The starting design is a 90-residue minibinder set against a DUF6841 domain-containing protein from Flavobacteriales.

Target sequence: MVRRLILLLLFITLVSCDSKSDLKVDSTIEQTFTNYVEYWSDGDFDKIVNDIYGVPFVLYNQDSTVVMNTEKEVKDFLISAFETLDSNNYGYSIRNKWEHFKSDKNLSIIEMNFTRYLKDSTIMGASERSTSYILRKYNGNHKIVGMIPHTPISE

Starting design: MSSSKIEIEVFKRGYYIAILKAEDGLYRLKIYDSSDDDDDDDDDDSRLKLRQETKSIDDLFAFIETLKDDPDYKPIYKPIKNALEALKKQ

Here is the predicted structure of the unmutated complex.
């Protein structure tokens, strides 16, 4: 179960707010998610592990917390999660929207909504899925250090 | 004002597909194909498979229908159509 949820969220990029509202996306976070999509499209797991994810990385599942302290642990986890998705006929994801909540200079929270599809382009599982990402800034770049996969609560 | 804003993206192995809205109100469909090219990140244009601009989402729908039977777009036609459907519901 945990492995399936992780692969939900490997390919996401940013929606910039172009209004004068208070919601702005830090440009280095946009670059992190753009690089993530590019590395995933290329199948370059080493770049994903080294440049997109940071250690220690914490996964907050509904019933458990998993702490990965090394890049090898993150890599093994990501590969296994993708293999699980692929074995269940995963095709692709469509990112519908996301919101940025900056908590301080070096810590940000991103809420993302998306839909997964099977290879035949029918919906895979829940039609609306969400993940909260926790990002920390290192040397001018943001890295994913936390993940909370969830399904949005109905109104 | 931003020069363009990503409205929706498709994450599919071997492709990067995005629909953007520019400041001039045009919608742009961009498709990058990493399955056919070296992964040299220095030249994004060398991986660009398609760039199409239209005045409306409906015009983008009409455009993607011209790709329906193109073998080069068969793996991504339904993903793009699903992305346009999702965008239209926003």
């Amino acid at each position: 179960m945990v492995r399936r949820l992780i692969l939900l969220l490997l390919f996401i990029t940013l929606v910039s707010c172009d209004s004068k509202s208070d919601l702005k996306v830090d440009s280095t976070i946009e670059q992190t998610f753009t690089n993530y999509v590019e590395y995933w499209s290329d199948g370059d797991f080493d770049k994903i592990v080294n440049d997109i994810y940071g250690v220690p990385f914490v996964l907050y599942n509904q019933d458990s917390t998993v702490v990965m302290n090394t890049e090898k642990e993150v890599k093994d986890f990501l590969i296994s999660a993708f293999e699980t998705l692929d074995s269940n006929n995963y095709g692709y994801s469509i990112r519908n929207k996301w919101e940025h909540f900056k908590s301080d200079k070096n810590l940000s929270i991103i809420e993302m909504n998306f839909t997964r599809y099977l290879k035949d382009s029918t919906i895979m599982g829940a039609s609306e899925r969400s993940t909260s990402y926790i990002l920390r800034k290192y040397n001018g770049n943001h890295k994913i250090v936390g993940m909370i996969p969830h399904t949005p609560i109905s109104e | 004002m931003s020069s363009s804003k990503i409205e929706i993206e498709v994450f599919k192995r071997g492709y990067y597909i995005a629909i953007l809205k520019a400041e001039d109100g045009l919608y742009r469909l961009k498709i990058y194909d990493s399955s056919d090219d070296d992964d040299d990140d220095d030249d994004d244009d060398s991986r660009l498979k398609l760039r199409q601009e239209t005045k409306s989402i409906d015009d983008l729908f009409a455009f993607i229908e011209t790709l329906k039977d193109d073998p080069d777009y068969k793996p991504i036609y339904k993903p793009i159509k699903n992305a346009l459907e999702a965008l239209k519901k926003q």

The binder's first strand pairs with a target strand through backbone hydrogen bonds, from binder E9 to target R95 and from binder F11 to target S93. The loop that follows meets a target helix at S41, while the binder's second helix rests on target Y92, I94, Y117 and S121.

Nothing here was tested at the bench: structures and binding effects alike are computed. Each variant carries substitutions in the binder and is compared with the reference, the best design so far.

## Variant 1

What happens with Y16F/D44N/P79F?

Result: The variant is predicted to bind much more weakly and is dropped. Binder F16 keeps the contact with target V37 and adds E38, N44 removes a like-charge pairing with target E38, and F79 still lies on target Y92. These changes look harmless, but the pose shifts and binder A83 leaves target I94. The larger ring at 79 may be displacing the helix.

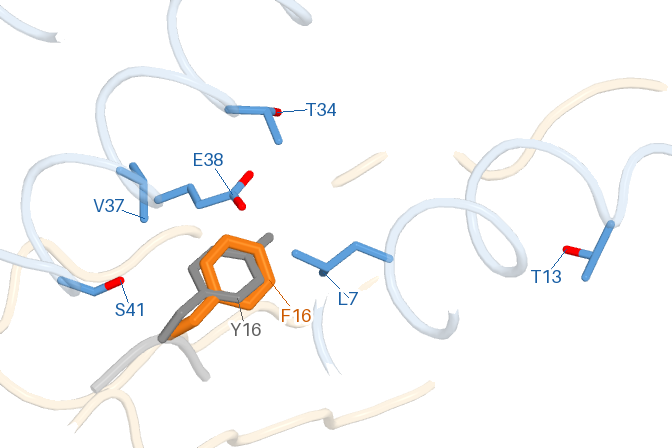
Y16F near target V37, E38 and S41, with the old side chain gray, the new one orange and target residues blue. Dashes in these pictures mark polar contacts in a single prediction; some don't hold up in repeat predictions, and the text doesn't count them.

## Variant 2

How does I8P/R13H/S34P fare?

Result: Much weaker binding is predicted, and the reference stays. No reliable complex emerges. In the reference, binder I8 rests on target I94, S34 hydrogen-bonds to target S41, and R13 only grazes the target. Proline lacks a backbone NH and may distort the pairing strand at 8; at 34 it removes the bonding hydroxyl.

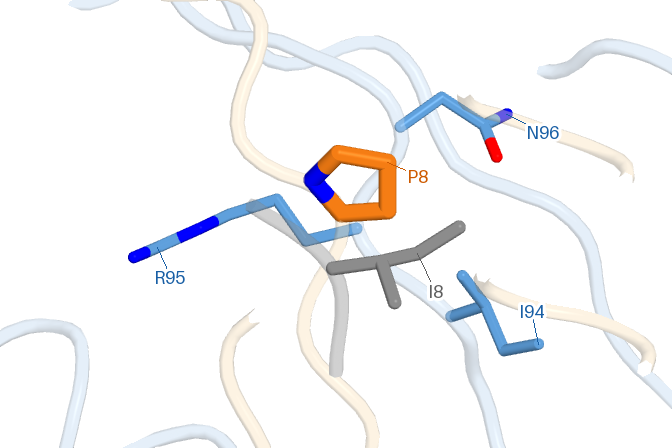
I8P beside target I94, R95 and N96.

## Variant 3

What does E7D/I8V/P79G do?

Result: This one is also predicted to bind much more weakly and is discarded. Its position on the target is uncertain. Binder E7 hardly reaches target N96, but I8 and P79 sit on target I94 and Y92. Trimming both may leave too little nonpolar surface against the target strand.

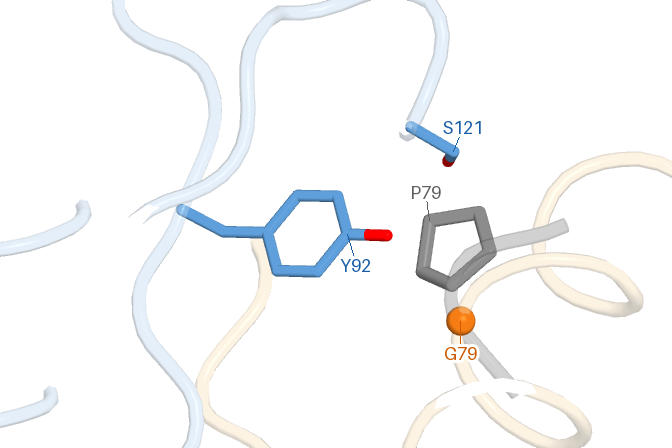
P79G near target Y92 and S121.

## Variant 4

What follows from F11Q/R13Q?

Result: The pair is predicted to bind far more weakly and is not kept. No dependable pose is found. Binder F11 normally nestles among target F11, I12, V37, S93 and R95, whereas binder R13 is marginal. Replacing a well-surrounded ring with a polar amide is the likelier cause, though the two are not tested separately.

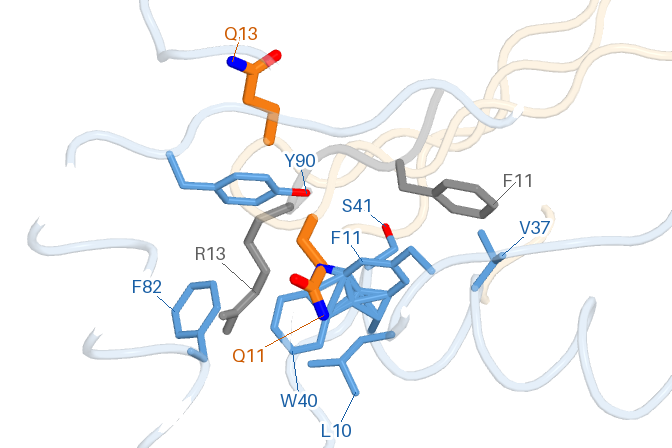
F11Q/R13Q laid onto the reference pose, near target F11, V37, W40 and S41.

## Variant 5

How does Y15H/K78H/A86I compare?

Result: The variant is predicted to bind more weakly, so the reference stands. Binder H78 still touches target S121, and I86 fills space against target I94 and N96 that alanine hardly used. However, position 15 loses its backbone hydrogen bond to target S41, and the pose moves. Binder I8, V10 and Y16 lose their packing on target I94, Y92 and V37, which may outweigh the gain.

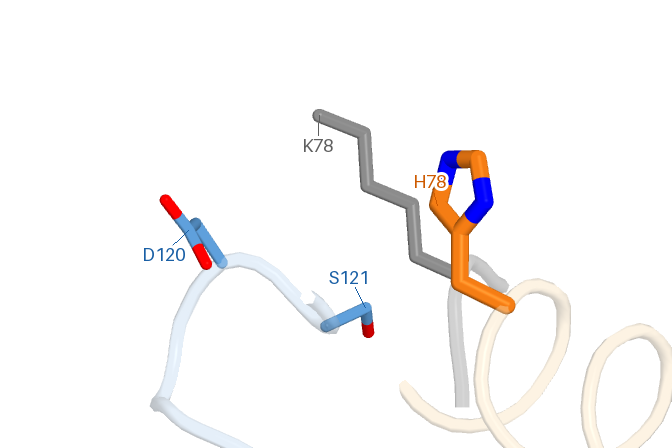
K78H beside target D120 and S121.

## Variant 6

What is the effect of E7D/F11Y/D44E?

Result: Weaker binding is predicted, and the set is left behind. Binder D7 gains a salt bridge to target R95, and E44 has no lasting target contact. Binder Y11 keeps the strand pairing and its hold on target V37, trading target F11, I12 and R95 for W40. The pose shifts, and binder S34 loses its bond to target S41. These mixed changes do not clearly explain the decline.

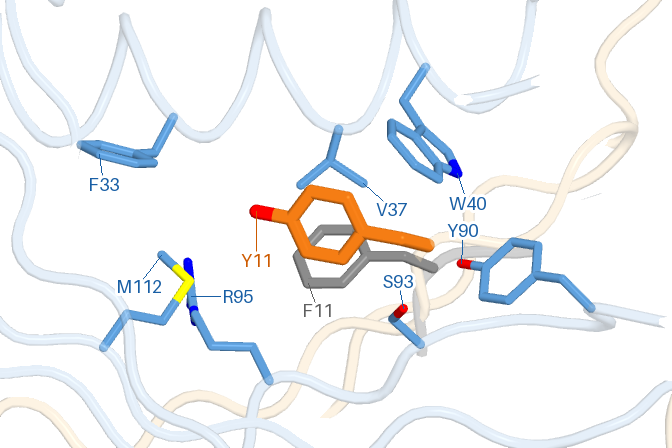
F11Y among target V37, W40, S93 and R95.

## Variant 7

Where does I8D/P79I/Q90L lead?

Result: It is predicted to bind much more weakly and goes no further. The binder cannot be placed with confidence. Aspartate at 8 puts a charge where isoleucine met target I94, and position 79 loses the proline that lay on target Y92. Leucine also cannot make the side-chain hydrogen bond from binder Q90 to the backbone of target N96. Any of these could contribute.

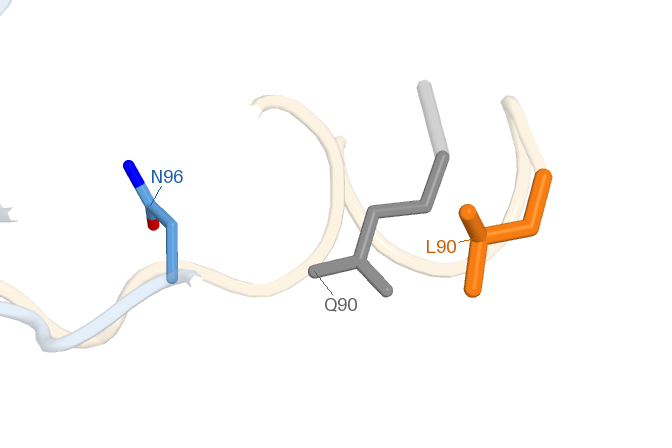
Q90L laid onto the reference pose, beside target N96.

## Variant 8

What comes of R47Y/A83E?

Result: The reference is retained, as this pair is predicted to bind far more weakly. The modelled docking is unreliable. Binder R47 forms salt bridges with target E38 and D42, which neutral tyrosine cannot replace. Binder A83 sits against target I94, probably a poor neighbour for a longer, charged glutamate.

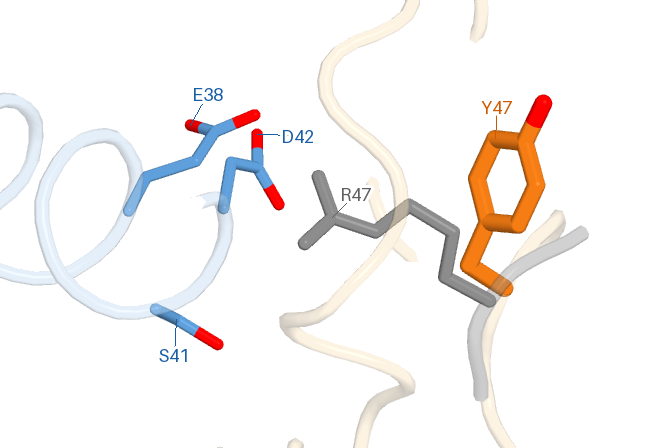
R47Y laid onto the reference pose, near target E38, S41 and D42.

## Variant 9

How does I6V/K78W/A83E perform?

Result: Binding is predicted to be much weaker, and nothing is carried forward. Again there is no trustworthy pose. Binder I6 only brushes target L14 and V15, while tryptophan at 78 adds bulk beside target S121. Sharing A83E with variant 8 strengthens the suspicion that charge is unwelcome there, without proving it.

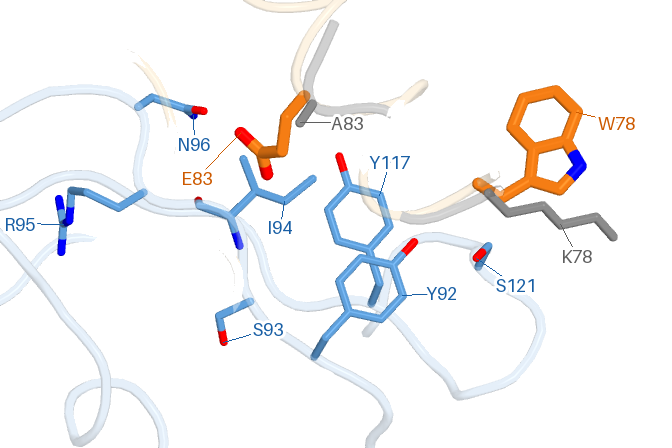
K78W/A83E laid onto the reference pose, near target Y92, I94, Y117 and S121.

## Variant 10

What happens with F11E/G14A?

Result: The variant is predicted to bind much more weakly and is set aside. It settles into no convincing arrangement. Glutamate at 11 brings charge into the largely nonpolar surroundings of the ring. Binder G14 makes a backbone hydrogen bond with target S41, and alanine may restrict the loop shape that allows it.

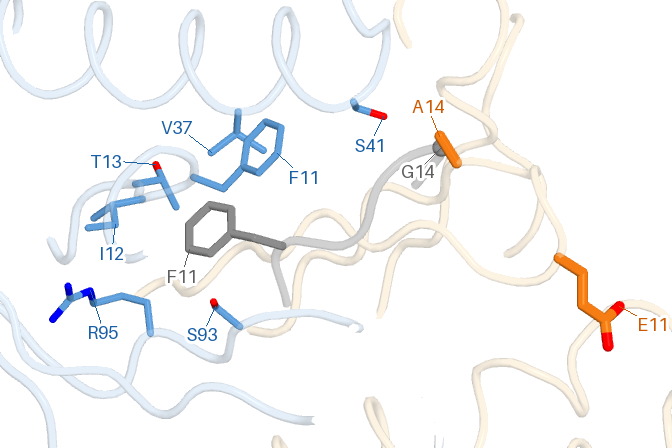
F11E/G14A laid onto the reference pose, near target V37, S41, S93 and R95.

## Variant 11

What does E9F/N82H bring?

Result: Far weaker binding is predicted, leaving the reference unchanged. Binder H82 keeps asparagine's hydrogen bond to target Y92 but loses the one to the backbone of target S121. Binder F9 lands on target V37 and W40, giving up the backbone bond to target R95, while binder F11 leaves target V37 and S93. The new ring seems to take over the old ring's site, pulling the strand out of register.

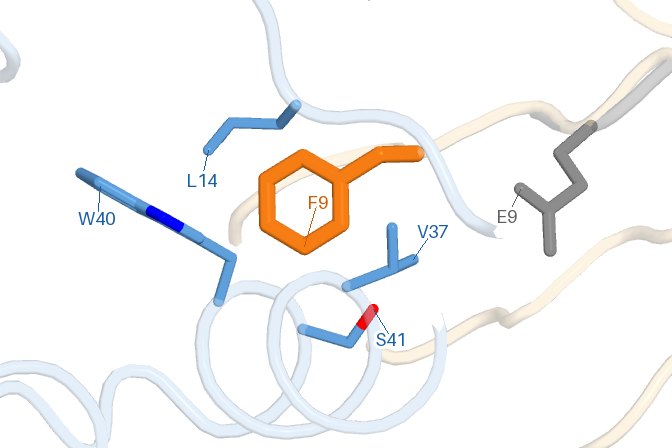
E9F, with the old binder laid onto the new pose, near target V37, W40 and S41.

## Variant 12

How does S4T/K5E/K12I fare?

Result: This variant is predicted to bind more tightly and becomes the reference. Binder position 4 stays free of the target, and position 5 gives up its contact with target S16. Binder I12 rests on target Y92, as lysine did, and adds a backbone hydrogen bond to target S41. Binder F11 gains target Y36 and E9 packs against target R95, while I8 moves from target I94 to N96 and A83 also leaves I94. Isoleucine may suit the aromatic neighbour better, but its share of the gain is not isolated.

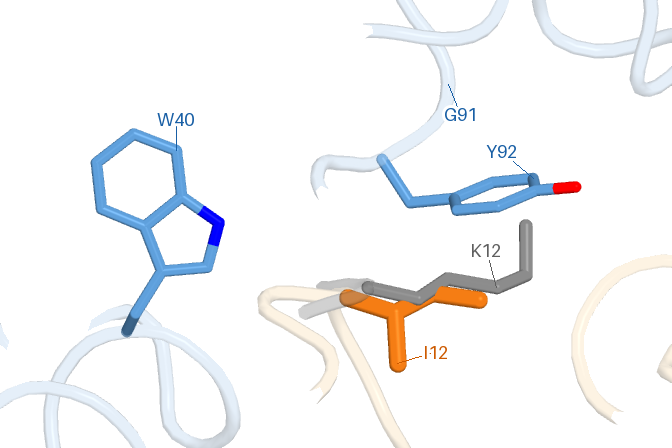
K12I near target W40, G91 and Y92.

## Variant 13

What does S2A/E9D/N82M do?

Result: It is predicted to bind much more weakly than the new reference and is dropped. No pose is well supported. Binder S2 has no steady partner, but E9 now touches target V37 and forms a salt bridge with target R95. Aspartate holds its charge closer to the backbone and tends to favor strands less. Methionine cannot reproduce the hydrogen bonds from binder N82 to target Y92 and S121.

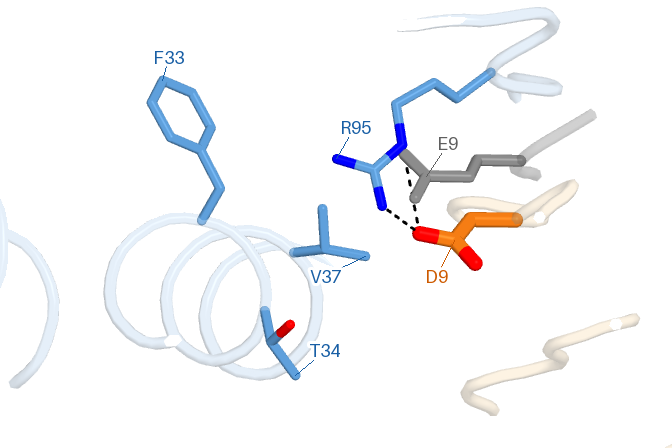
E9D near target F33, T34, V37 and R95.

## Variant 14

What is the effect of E9A/D38S?

Result: Tighter binding is predicted, and both substitutions join the reference. Binder A9 keeps the backbone bond and packing with target R95, despite losing the salt bridge and the contact with target V37. Binder position 38 has no steady target contact before or after. A small, neutral side chain may fit more easily at 9, though removing charge at 38 could also help.

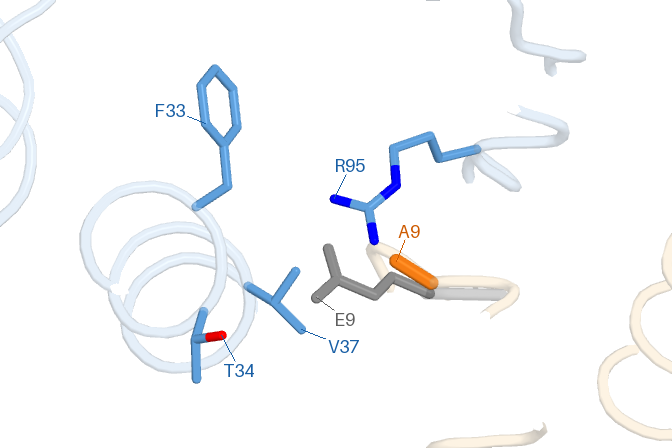
E9A near target F33, T34, V37 and R95.

## Variant 15

How does D44L/N82K/A86K compare?

Result: The variant is predicted to bind more weakly and is not adopted. Binder L44 just grazes target T34, while K86 reaches target I94 and Y117 and hydrogen-bonds to target N96. Binder K82 packs on target I94 and Y117 but loses both of asparagine's hydrogen bonds. The pose shifts and binder F11 leaves target Y36 and W40, so the new contacts may come at the expense of the established fit.

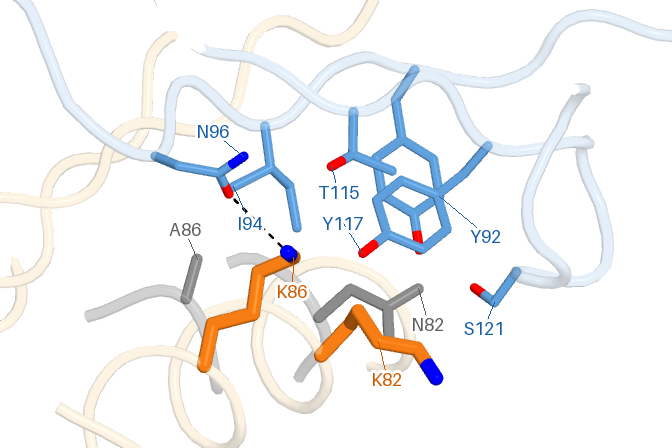
N82K/A86K near target Y92, I94, N96, Y117 and S121.

## What the target favors

The best design is variant 14, carrying S4T/K5E/E9A/K12I/D38S. It is predicted to bind much more tightly than the starting design, with a confidently modelled interface.

Final design: MSSTEIEIAVFIRGYYIAILKAEDGLYRLKIYDSSDDSDDDDDDDSRLKLRQETKSIDDLFAFIETLKDDPDYKPIYKPIKNALEALKKQ

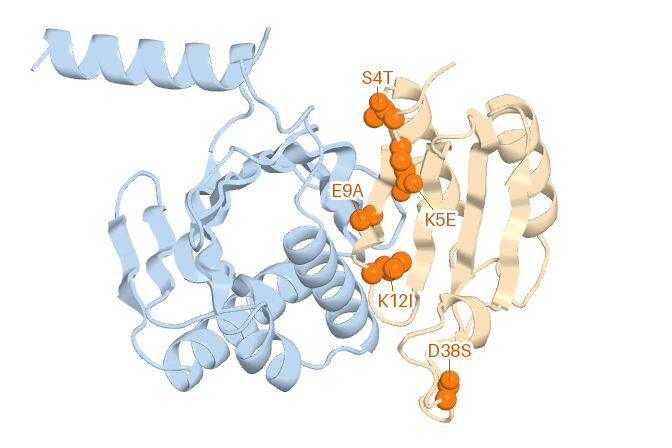
The final complex, with the target pale blue, the binder pale orange and side chains that differ from the start as orange spheres.

Because substitutions always come in groups, preferences at single positions are inferences. The predictions favor a binder strand held in register, with positions 9 and 11 paired to target R95 and S93. Alanine serves at 9 without a salt bridge. Phenylalanine suits 11, against target Y36, V37 and W40, and nonpolar binder I8, V10 and I12 cover target N96, I94 and Y92.

In the adjoining loop, binder R13 bonds to the backbone of target W40, and G14 and Y15 hold target S41 through their backbones. Binder Y16 covers target V37 and E38. On the binder's second helix, the predictions favor proline at 79 against target Y92 and asparagine at 82, bonding to target Y92 and S121. Binder K78 and Q90 add contacts with target S121 and N96.

The changes to avoid, on this computed evidence, are proline or charge at 8, polar replacements at 11, a large ring or aspartate at 9, glutamate at 83, and added bulk at 86 that comes with a shifted strand.